The target was a protein annotated as a transcriptional regulator.

Target sequence: MTHETKTMEVPVAIADRVQALIDGYVANEKFKTERKEVVNNFLAMDGLSCEMAVYSLAQDELLDTLRFVYELSGTNSKFIKNILTQSRENPKKALSDAQRSSVKSMLFNLINDPSVVSAMKEI

Starting binder sequence: SSEEELLRRAADFDPDEARRIVRRRLGDGLSPEVVEEAVERARRAYGILKLFLAVVNLSRVLRLAERRR

Backbone model:
């Protein structure tokens, strides 16, 4: 933690509540720092390693990743919308081989889109 | 540690798929050592991607909880 601090007197009646707020702030700042590191590591992957990683994802993880990245992209794709809707309505239904291949390719391309990369740095 | 977390997140990584991609992208004439190095890099990248998903999901859950307060 690199934040400045102050010492203050706190009425005994609310001390536990004040401590909980402080603990929550510290935990949230730590999470923000850890999140930034994880995102930076993700964005630093070379393209071949990233492609192999995307292609190794299980269907539920692939679709979760696709949803997140698609929402960041600001683009509009009927194919992606339909896939995400079908997955939400029937989560146990397996994608066809053709659908899975298309989703993997589209996700890889979206992850490398400069606007998506820029948006990821700010989450 | 970060390395332990990456290994845990990569436990279900499929190295055969990674080998197929390496052969497709870099050619079939690579030595086994080069192929396995590329596969190991892919395993680490897979762990990073899995950790990224976990962090994103947690961020979404926390934002939803804040809005319900």
């Amino acid at each position: 933690m690199t934040h400045e601090t102050k010492t203050m007197e706190v009425p005994v009646a609310i001390a536990d509540r004040v401590q909980a707020l402080i603990d929550g702030y510290v935990a949230n700042e730590k999470f923000k720092t850890e999140r930034k590191e994880v995102v930076n590591n993700f964005l630093a992957m070379d393209g071949l390693s990233c492609e192999m990683a995307v292609y190794s994802l299980a269907q539920d993880e692939l679709l979760d990743t696709l949803r997140f990245v698609y929402e960041l992209s600001g683009t509009n794709s009927k194919f992606i919308k339909n896939i995400l809707t079908q997955s939400r309505e029937n989560p146990k239904k397996a994608l066809s081989d053709a659908q899975r291949s298309s989703v993997k390719s589209m996700l890889f391309n979206l992850i490398n889109d400069p606007s998506v990369v820029s948006a990821m740095k700010e989450i | 540690s970060s390395e332990e977390e990456l290994l845990r997140r990569a436990a279900d990584f499929d190295p055969d798929e990674a080998r197929r991609i390496v052969r497709r992208r870099l050619g079939d004439g690579l030595s086994p050592e080069v192929v396995e190095e590329a596969v190991e890099r892919a395993r680490r990248a897979y762990g990073i991607l899995k950790l990224f998903l976990a962090v994103v999901n947690l961020s979404r859950v926390l934002r939803l909880a804040e809005r319900r307060r």

All structures and binding outcomes reported here were computed, not measured.

## Mutant 1

E17N+S59T was made in the starting design, the first reference. Binder Glu17 had no steady target contact, while Ser59 lay against target Phe31 and hydrogen-bonded to Arg35. With both mutations installed, the binder was predicted to be roughly equivalent, and neither was kept. Thr59 preserved the hydrogen bond but left Phe31, and binder Ile21 lost target Tyr55. The retained hydroxyl may explain the tolerance.

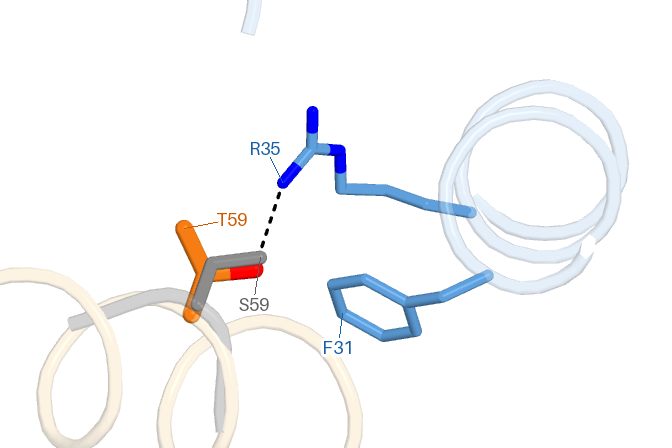
S59T near target Phe31 and Arg35, with the old side chain gray, the new one orange and target residues blue. The close-ups each come from a single predicted structure, whose polar contacts are dashed; the description keeps to bonds found in a majority of the models.

## Mutant 2

F52Q+L53Y+L62Y altered binder Phe52, which contacted target Val39, Phe42, Phe68 and Met120; Leu53, which met Glu61, Asp64 and Thr65; and Leu62, which met Phe31. The predicted hold on the target was far weaker, and no reliable pose emerged. A polar glutamine probably suited the hydrophobic pocket poorly, although either tyrosine could have contributed.

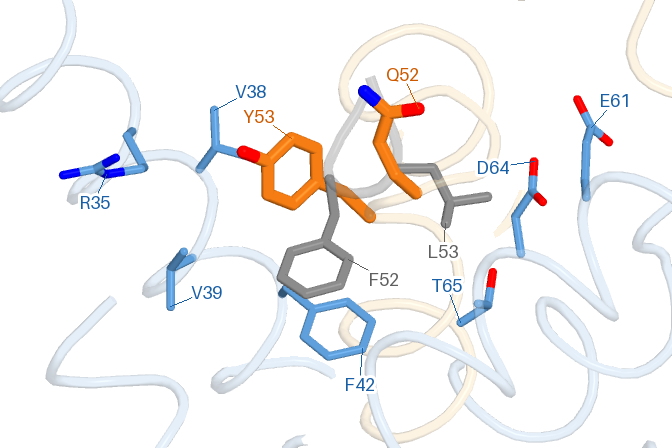
F52Q and L53Y overlaid on the earlier pose, near target Val39, Phe42, Glu61 and Thr65.

## Mutant 3

L6E+A42G replaced binder Leu6, which had no steady target contact, and Ala42, which rested on target Met52. Against the reference, this mutant won on predicted affinity by a large margin and became the new reference. Gly42 only grazed target Ser49, Met52 and Ala53. Binder Phe13 moved from target Ser56 to Met52, Ala18 also reached Met52, and Asp14 gained a backbone hydrogen bond with Ser56. Removing a methyl group may have let the binder settle around Met52, though an indirect effect of Glu6 was not excluded.

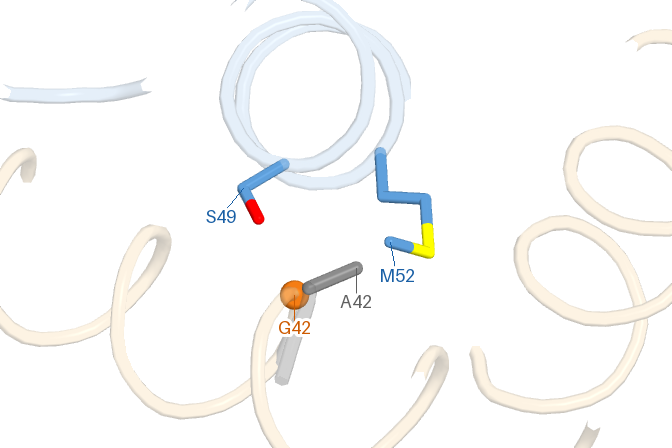
A42G beside target Ser49 and Met52.

## Mutant 4

L49M+V55S changed two residues in binder helix 3: Leu49, set against target Phe42, Ala53, Val54 and Leu57, and Val55, against Arg35 and Val38. The pair made the binder less sticky in the model and was dropped. Met49 lost Leu57, while Ser55 touched only Phe31. Either loss of nonpolar packing could have been responsible.

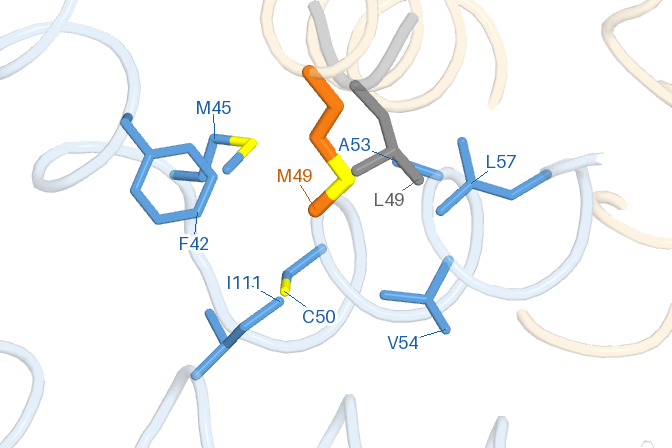
L49M among target Phe42, Ala53, Val54 and Leu57.

## Mutant 5

A18Y+A45W enlarged binder Ala18, which touched target Met52, and Ala45, which touched target Met45 and Ser49. With these installed, the binder was predicted to be far inferior. No dependable pose was found, plausibly because aromatic rings could not fit where methyl groups had sat close against the target.

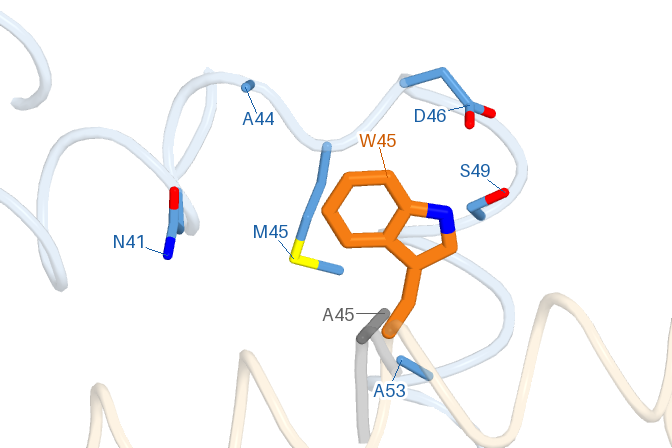
A45W near target Met45 and Ser49.

## Mutant 6

D12N+L26I involved binder Asp12, a loop residue that brushed target Ser56, and Leu26, which leaned on target Leu48. The modelled hold was essentially unchanged, so the reference stood. Both replacements kept those contacts, suggesting that neither the charge at 12 nor the branching at 26 mattered much.

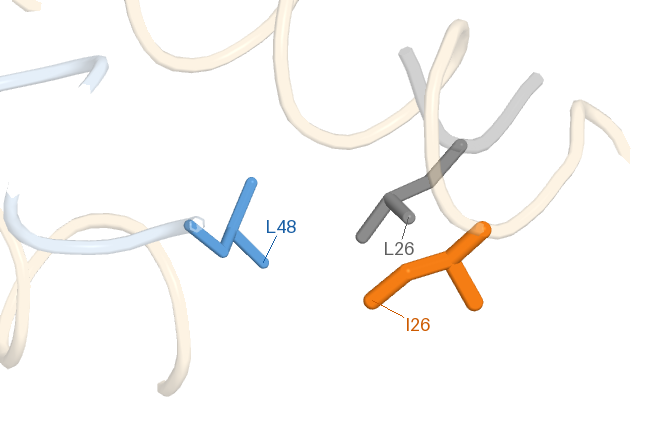
L26I beside target Leu48.

## Mutant 7

L49H+L51V replaced binder Leu49, in the pocket formed by target Phe42, Ala53, Val54 and Leu57, and Leu51, which met target Val38. This mutant lost heavily on predicted affinity and gave no credible pose. Burying a polar histidine among hydrophobic side chains was a likely cause, although Val51 was not tested separately.

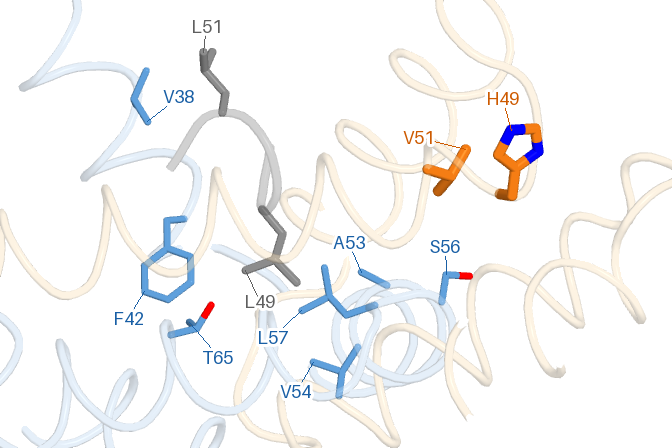
L49H and L51V overlaid on the earlier pose, near target Val38, Phe42, Val54 and Leu57.

## Mutant 8

R24L+L49F changed binder Arg24, which formed a salt bridge with target Glu51, and the pocket residue Leu49. The mutations left the binder about as sticky in the model and were not adopted. Leu24 made no steady contact. Phe49 kept all the leucine's partners and added target Met45, and binder Asp14 gained packing with target Ser56. The pocket evidently had room for a nonpolar ring, whose extra contact may have offset the lost salt bridge.

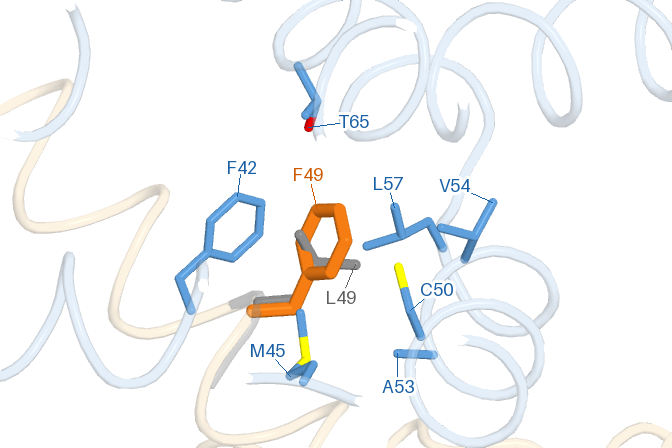
L49F among target Phe42, Met45, Ala53, Val54 and Leu57.

## Mutant 9

L7F+L49V combined a change at binder Leu7, which lacked steady target contact, with another at Leu49 in the pocket beside target Phe42. The resulting binder was predicted to be about equivalent and was not retained. Phe7 made no lasting contact either. Val49 touched target Phe42, Met45 and Leu57 but not Ala53 or Val54, suggesting that hydrophobicity mattered more here than exact size.

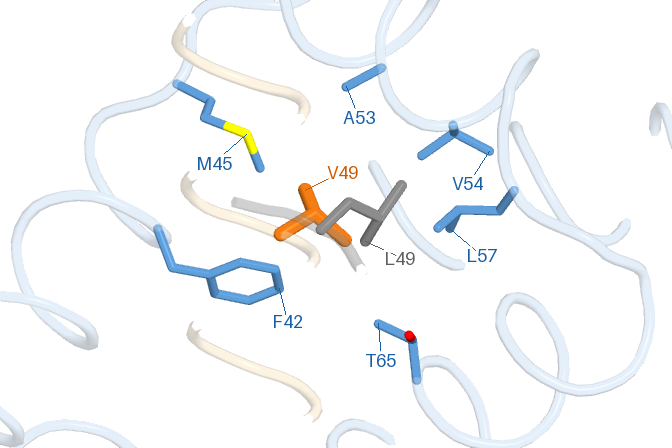
L49V near target Phe42, Met45 and Leu57.

## Mutant 10

D14A+I48A+K50Y altered binder Asp14, which had a backbone hydrogen bond with target Ser56; Ile48, which lay on Asn41 and Phe42; and Lys50, which formed a salt bridge with Glu61. The computed hold was far weaker, with no trustworthy pose. Reduced packing at 48 and the missing charge at 50 were both plausible causes, but the three mutations could not be separated.

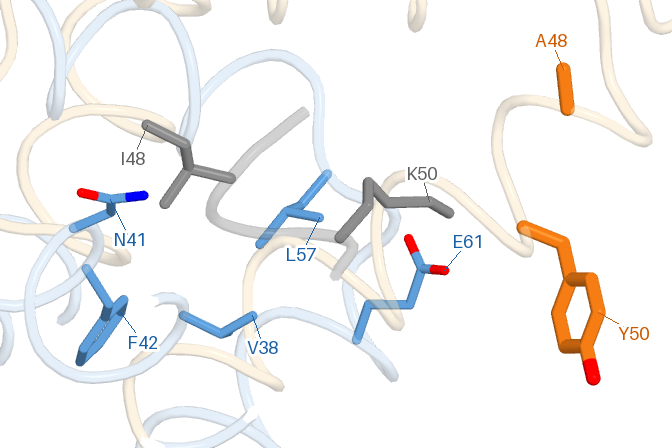
K50Y and I48A overlaid on the earlier pose, near target Asn41, Phe42 and Glu61.

## Mutant 11

A45S+I48V changed binder Ala45, against target Met45 and Ser49, and Ile48, against Asn41 and Phe42. The mutant fell far behind the reference on predicted affinity. Ser45 lost Ser49, while Val48 kept both partners. These modest contact changes did not explain so large a drop, though added polarity and a shorter side chain may have loosened a close fit.

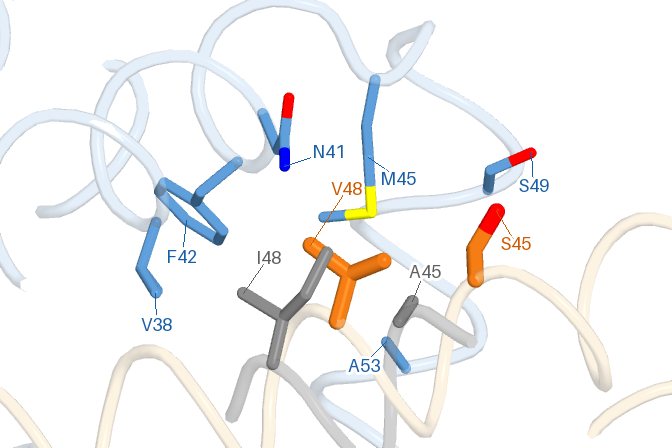
I48V and A45S near target Asn41, Phe42, Met45 and Ser49.

## Mutant 12

L51K+L62M+R68N replaced binder Leu51, which touched target Val38, along with Leu62 and Arg68 in helix 4, neither of which had a steady target contact in the reference. Together they made the binder stickier in the model, and all were carried forward. Lys51 still met Val38, presumably through its aliphatic stem, and Met62 reached target Phe31, while Asn68 had no stable partner. The flexible methionine's added packing may have helped, but its effect was not isolated.

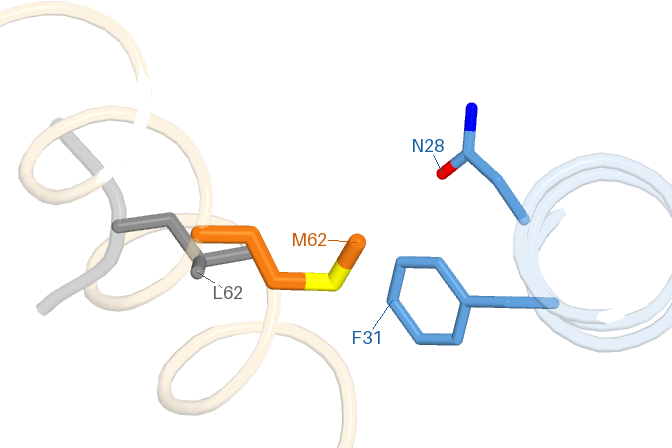
L62M near target Asn28 and Phe31.

## Mutant 13

I21H+V22Y altered binder helix 2, where Ile21 contacted target Glu51, Met52 and Tyr55, and Val22 contacted Met52. With these installed, the binder was predicted to be inferior. His21 hydrogen-bonded to Glu51 and Tyr22 added target Leu48, but the binder lost the links from Asp14 to Ser56, Arg24 to Glu51 and Arg25 to Leu48. The rings probably displaced their neighbors, costing more than they added.

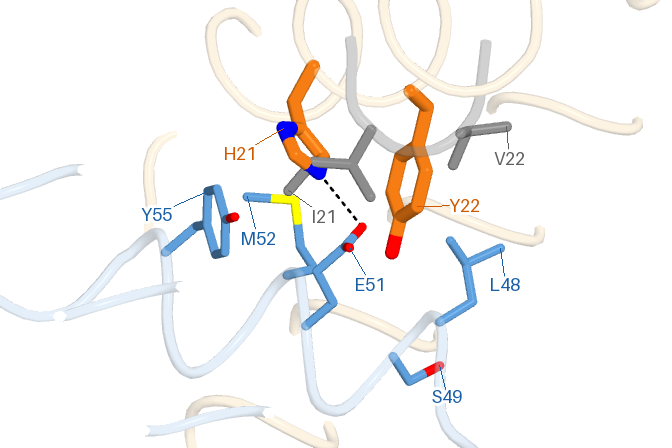
I21H and V22Y near target Leu48, Glu51, Met52 and Tyr55.

## Mutant 14

D14S+E17Y+A18L changed binder Asp14, Glu17 and Ala18, which contacted target Ser56, Tyr55 and Met52, respectively. The predicted hold was much weaker. Ser14 lost the backbone hydrogen bond and Tyr17 only skimmed Tyr55. Leu18 stayed on Met52, but contacts shifted elsewhere, and binder Lys51 left target Val38. As in mutant 5, extra bulk at 18 may have disturbed the fit.

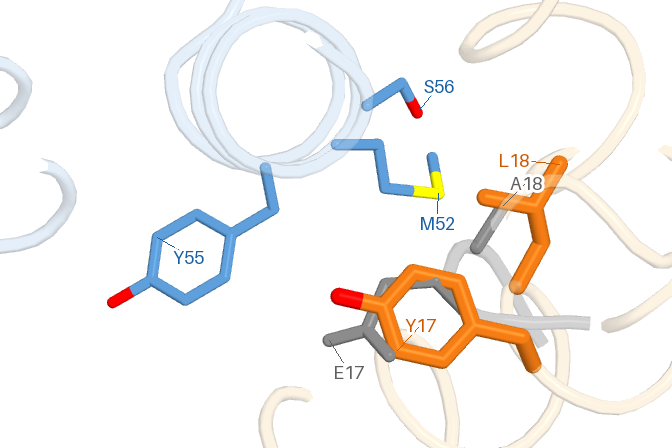
A18L and E17Y near target Met52, Tyr55 and Ser56.

## Mutant 15

E17Q+R41F replaced binder Glu17, which lay on target Tyr55, and Arg41, which grazed target Ser49. The mutant lost to the reference on predicted affinity. Both new residues kept the old contacts. Binder Leu7 gained target Gln59 and Lys92, while binder Ser59 lost its hydrogen bond to target Arg35. The local contacts offered no clear explanation.

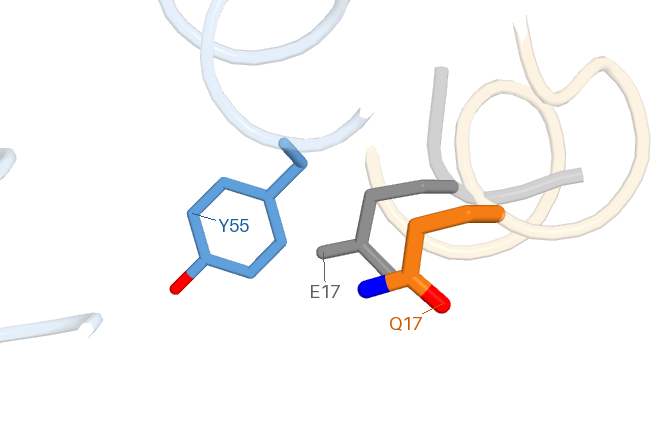
E17Q beside target Tyr55.

## Mutant 16

R60E+E66A changed binder Arg60 and Glu66 in helix 4, neither in steady contact with the target in the reference. The pair made the binder stickier in the model and joined the reference. Glu60 met target Ile123, whereas Ala66 had no partner. Binder Val56 moved from target Phe68 to Ile123, Leu53 moved from Thr65 to Leu57, Val61 gained Met120, and Phe52 left Phe68. The altered charges may have favored seating helix 4 against the target's hydrophobic C-terminal end.

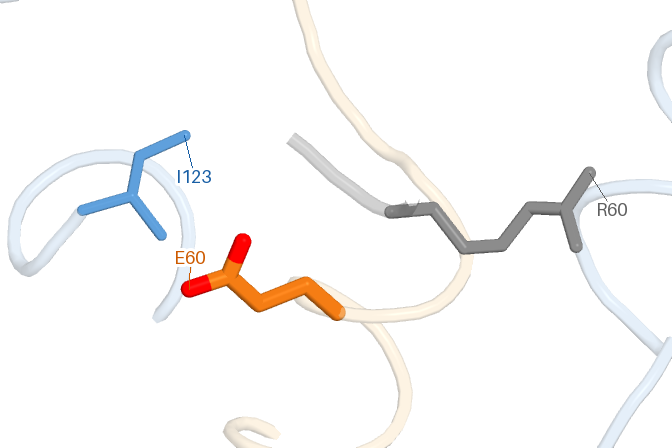
R60E beside target Ile123, with the old binder overlaid on the new pose.

## Mutant 17

E17L+L49Y+F52Q altered binder Glu17, on target Tyr55; Leu49, on Phe42, Ala53, Val54 and Leu57; and Phe52, on Val38, Val39, Phe42 and Met120. The binder carrying them was predicted to be far inferior. Leu17 stayed on Tyr55, but the pose shifted, with Tyr49 hydrogen-bonding to target Glu61 and Gln52 to Asn41. These bonds apparently could not replace the lost hydrophobic burial. Since Phe49 had been tolerated, ring size alone was an unlikely cause.

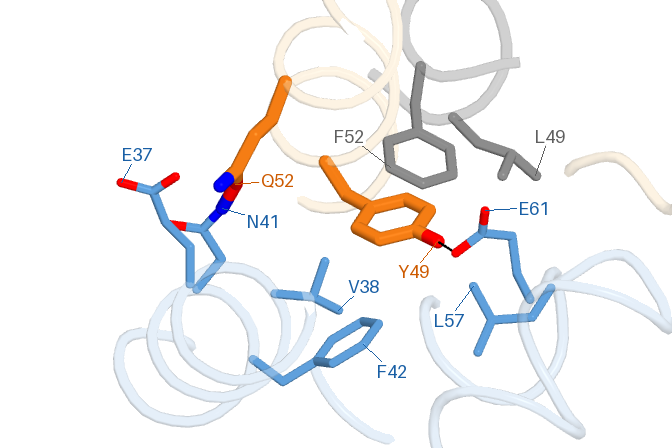
L49Y and F52Q near target Asn41, Phe42 and Glu61, with the old binder overlaid on the new pose.

## Mutant 18

K50R+A65M replaced binder Lys50, salt-bridged to target Glu61, and Ala65, which rested on target Ser115 and Val116. The computed hold was weaker. Arg50 kept the salt bridge, but Met65 had no steady contact, and the packing that binder Leu53, Val56 and Val61 had gained in mutant 16 disappeared. The longer side chain at 65 probably unseated helix 4.

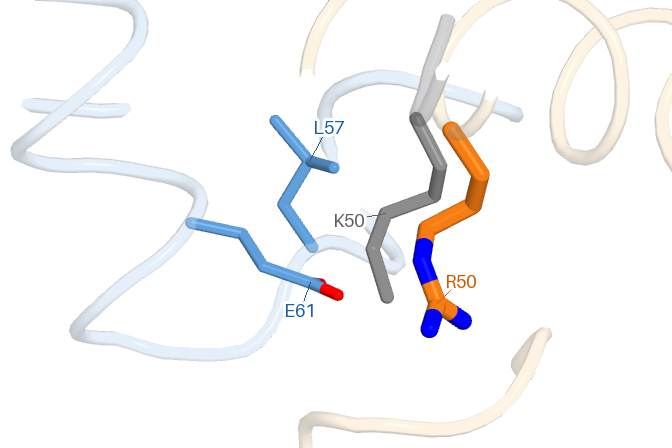
K50R near target Leu57 and Glu61.

## Mutant 19

E17A+R25F changed binder Glu17, on target Tyr55, and Arg25, which lay along target Leu48 and formed a salt bridge with Glu51. This mutant lost on predicted affinity. Ala17 no longer reached Tyr55, and Phe25 touched Leu48 and Glu51 but could not pair with the charge. Either loss could account for the decline.

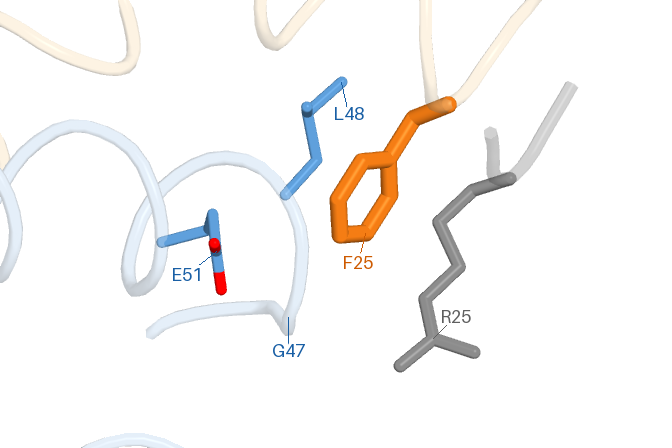
R25F near target Leu48 and Glu51.

## Final design and target preferences

Mutant 16 was the best design, with a confidently modelled interface and far stronger predicted binding than the start. It carried L6E+A42G+L51K+R60E+L62M+E66A+R68N.

Final binder sequence: SSEEEELRRAADFDPDEARRIVRRRLGDGLSPEVVEEAVERGRRAYGILKKFLAVVNLSEVMRLAARNR

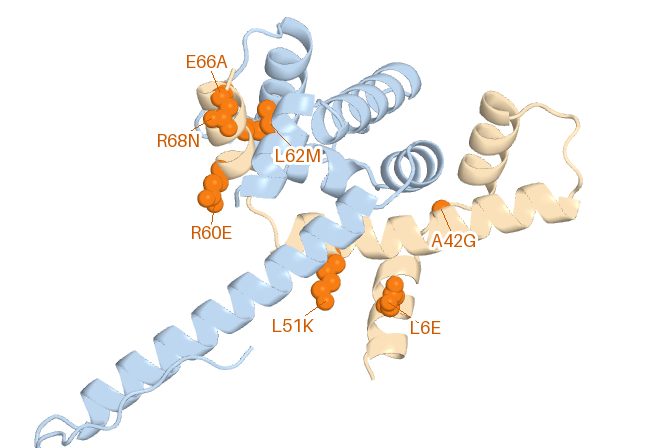
The final complex, with the target pale blue, the binder pale orange and side chains that differ from the start shown as orange spheres.

The predictions favored a hydrophobic core on binder helix 3, with Ile48, Leu49 and Phe52 surrounding target Phe42. Position 49 also accepted valine or phenylalanine. Around target Met52, they favored small residues at binder positions 18 and 42 and aliphatic ones at 21 and 22. Alanine also suited binder position 45, against target Met45 and Ser49, and position 65, against Ser115 and Val116.

In the final model, binder Val61 and Met62 covered a further hydrophobic patch that included target Val69, Leu110, Val116 and Met120. Complementary charges lined the edges: binder Arg24 and Arg25 paired with target Glu51, Lys50 with Glu61, and Arg69 with Asp113. Binder Asp14 kept its backbone hydrogen bond with target Ser56.

Because mutations were always tested in groups, these assignments remained inferences. Overall, the predictions favored keeping that packing and charge pairing while avoiding polar side chains at binder positions 45, 49 and 52, a shorter side chain at 48, and added bulk at 18, 22, 45 and 65.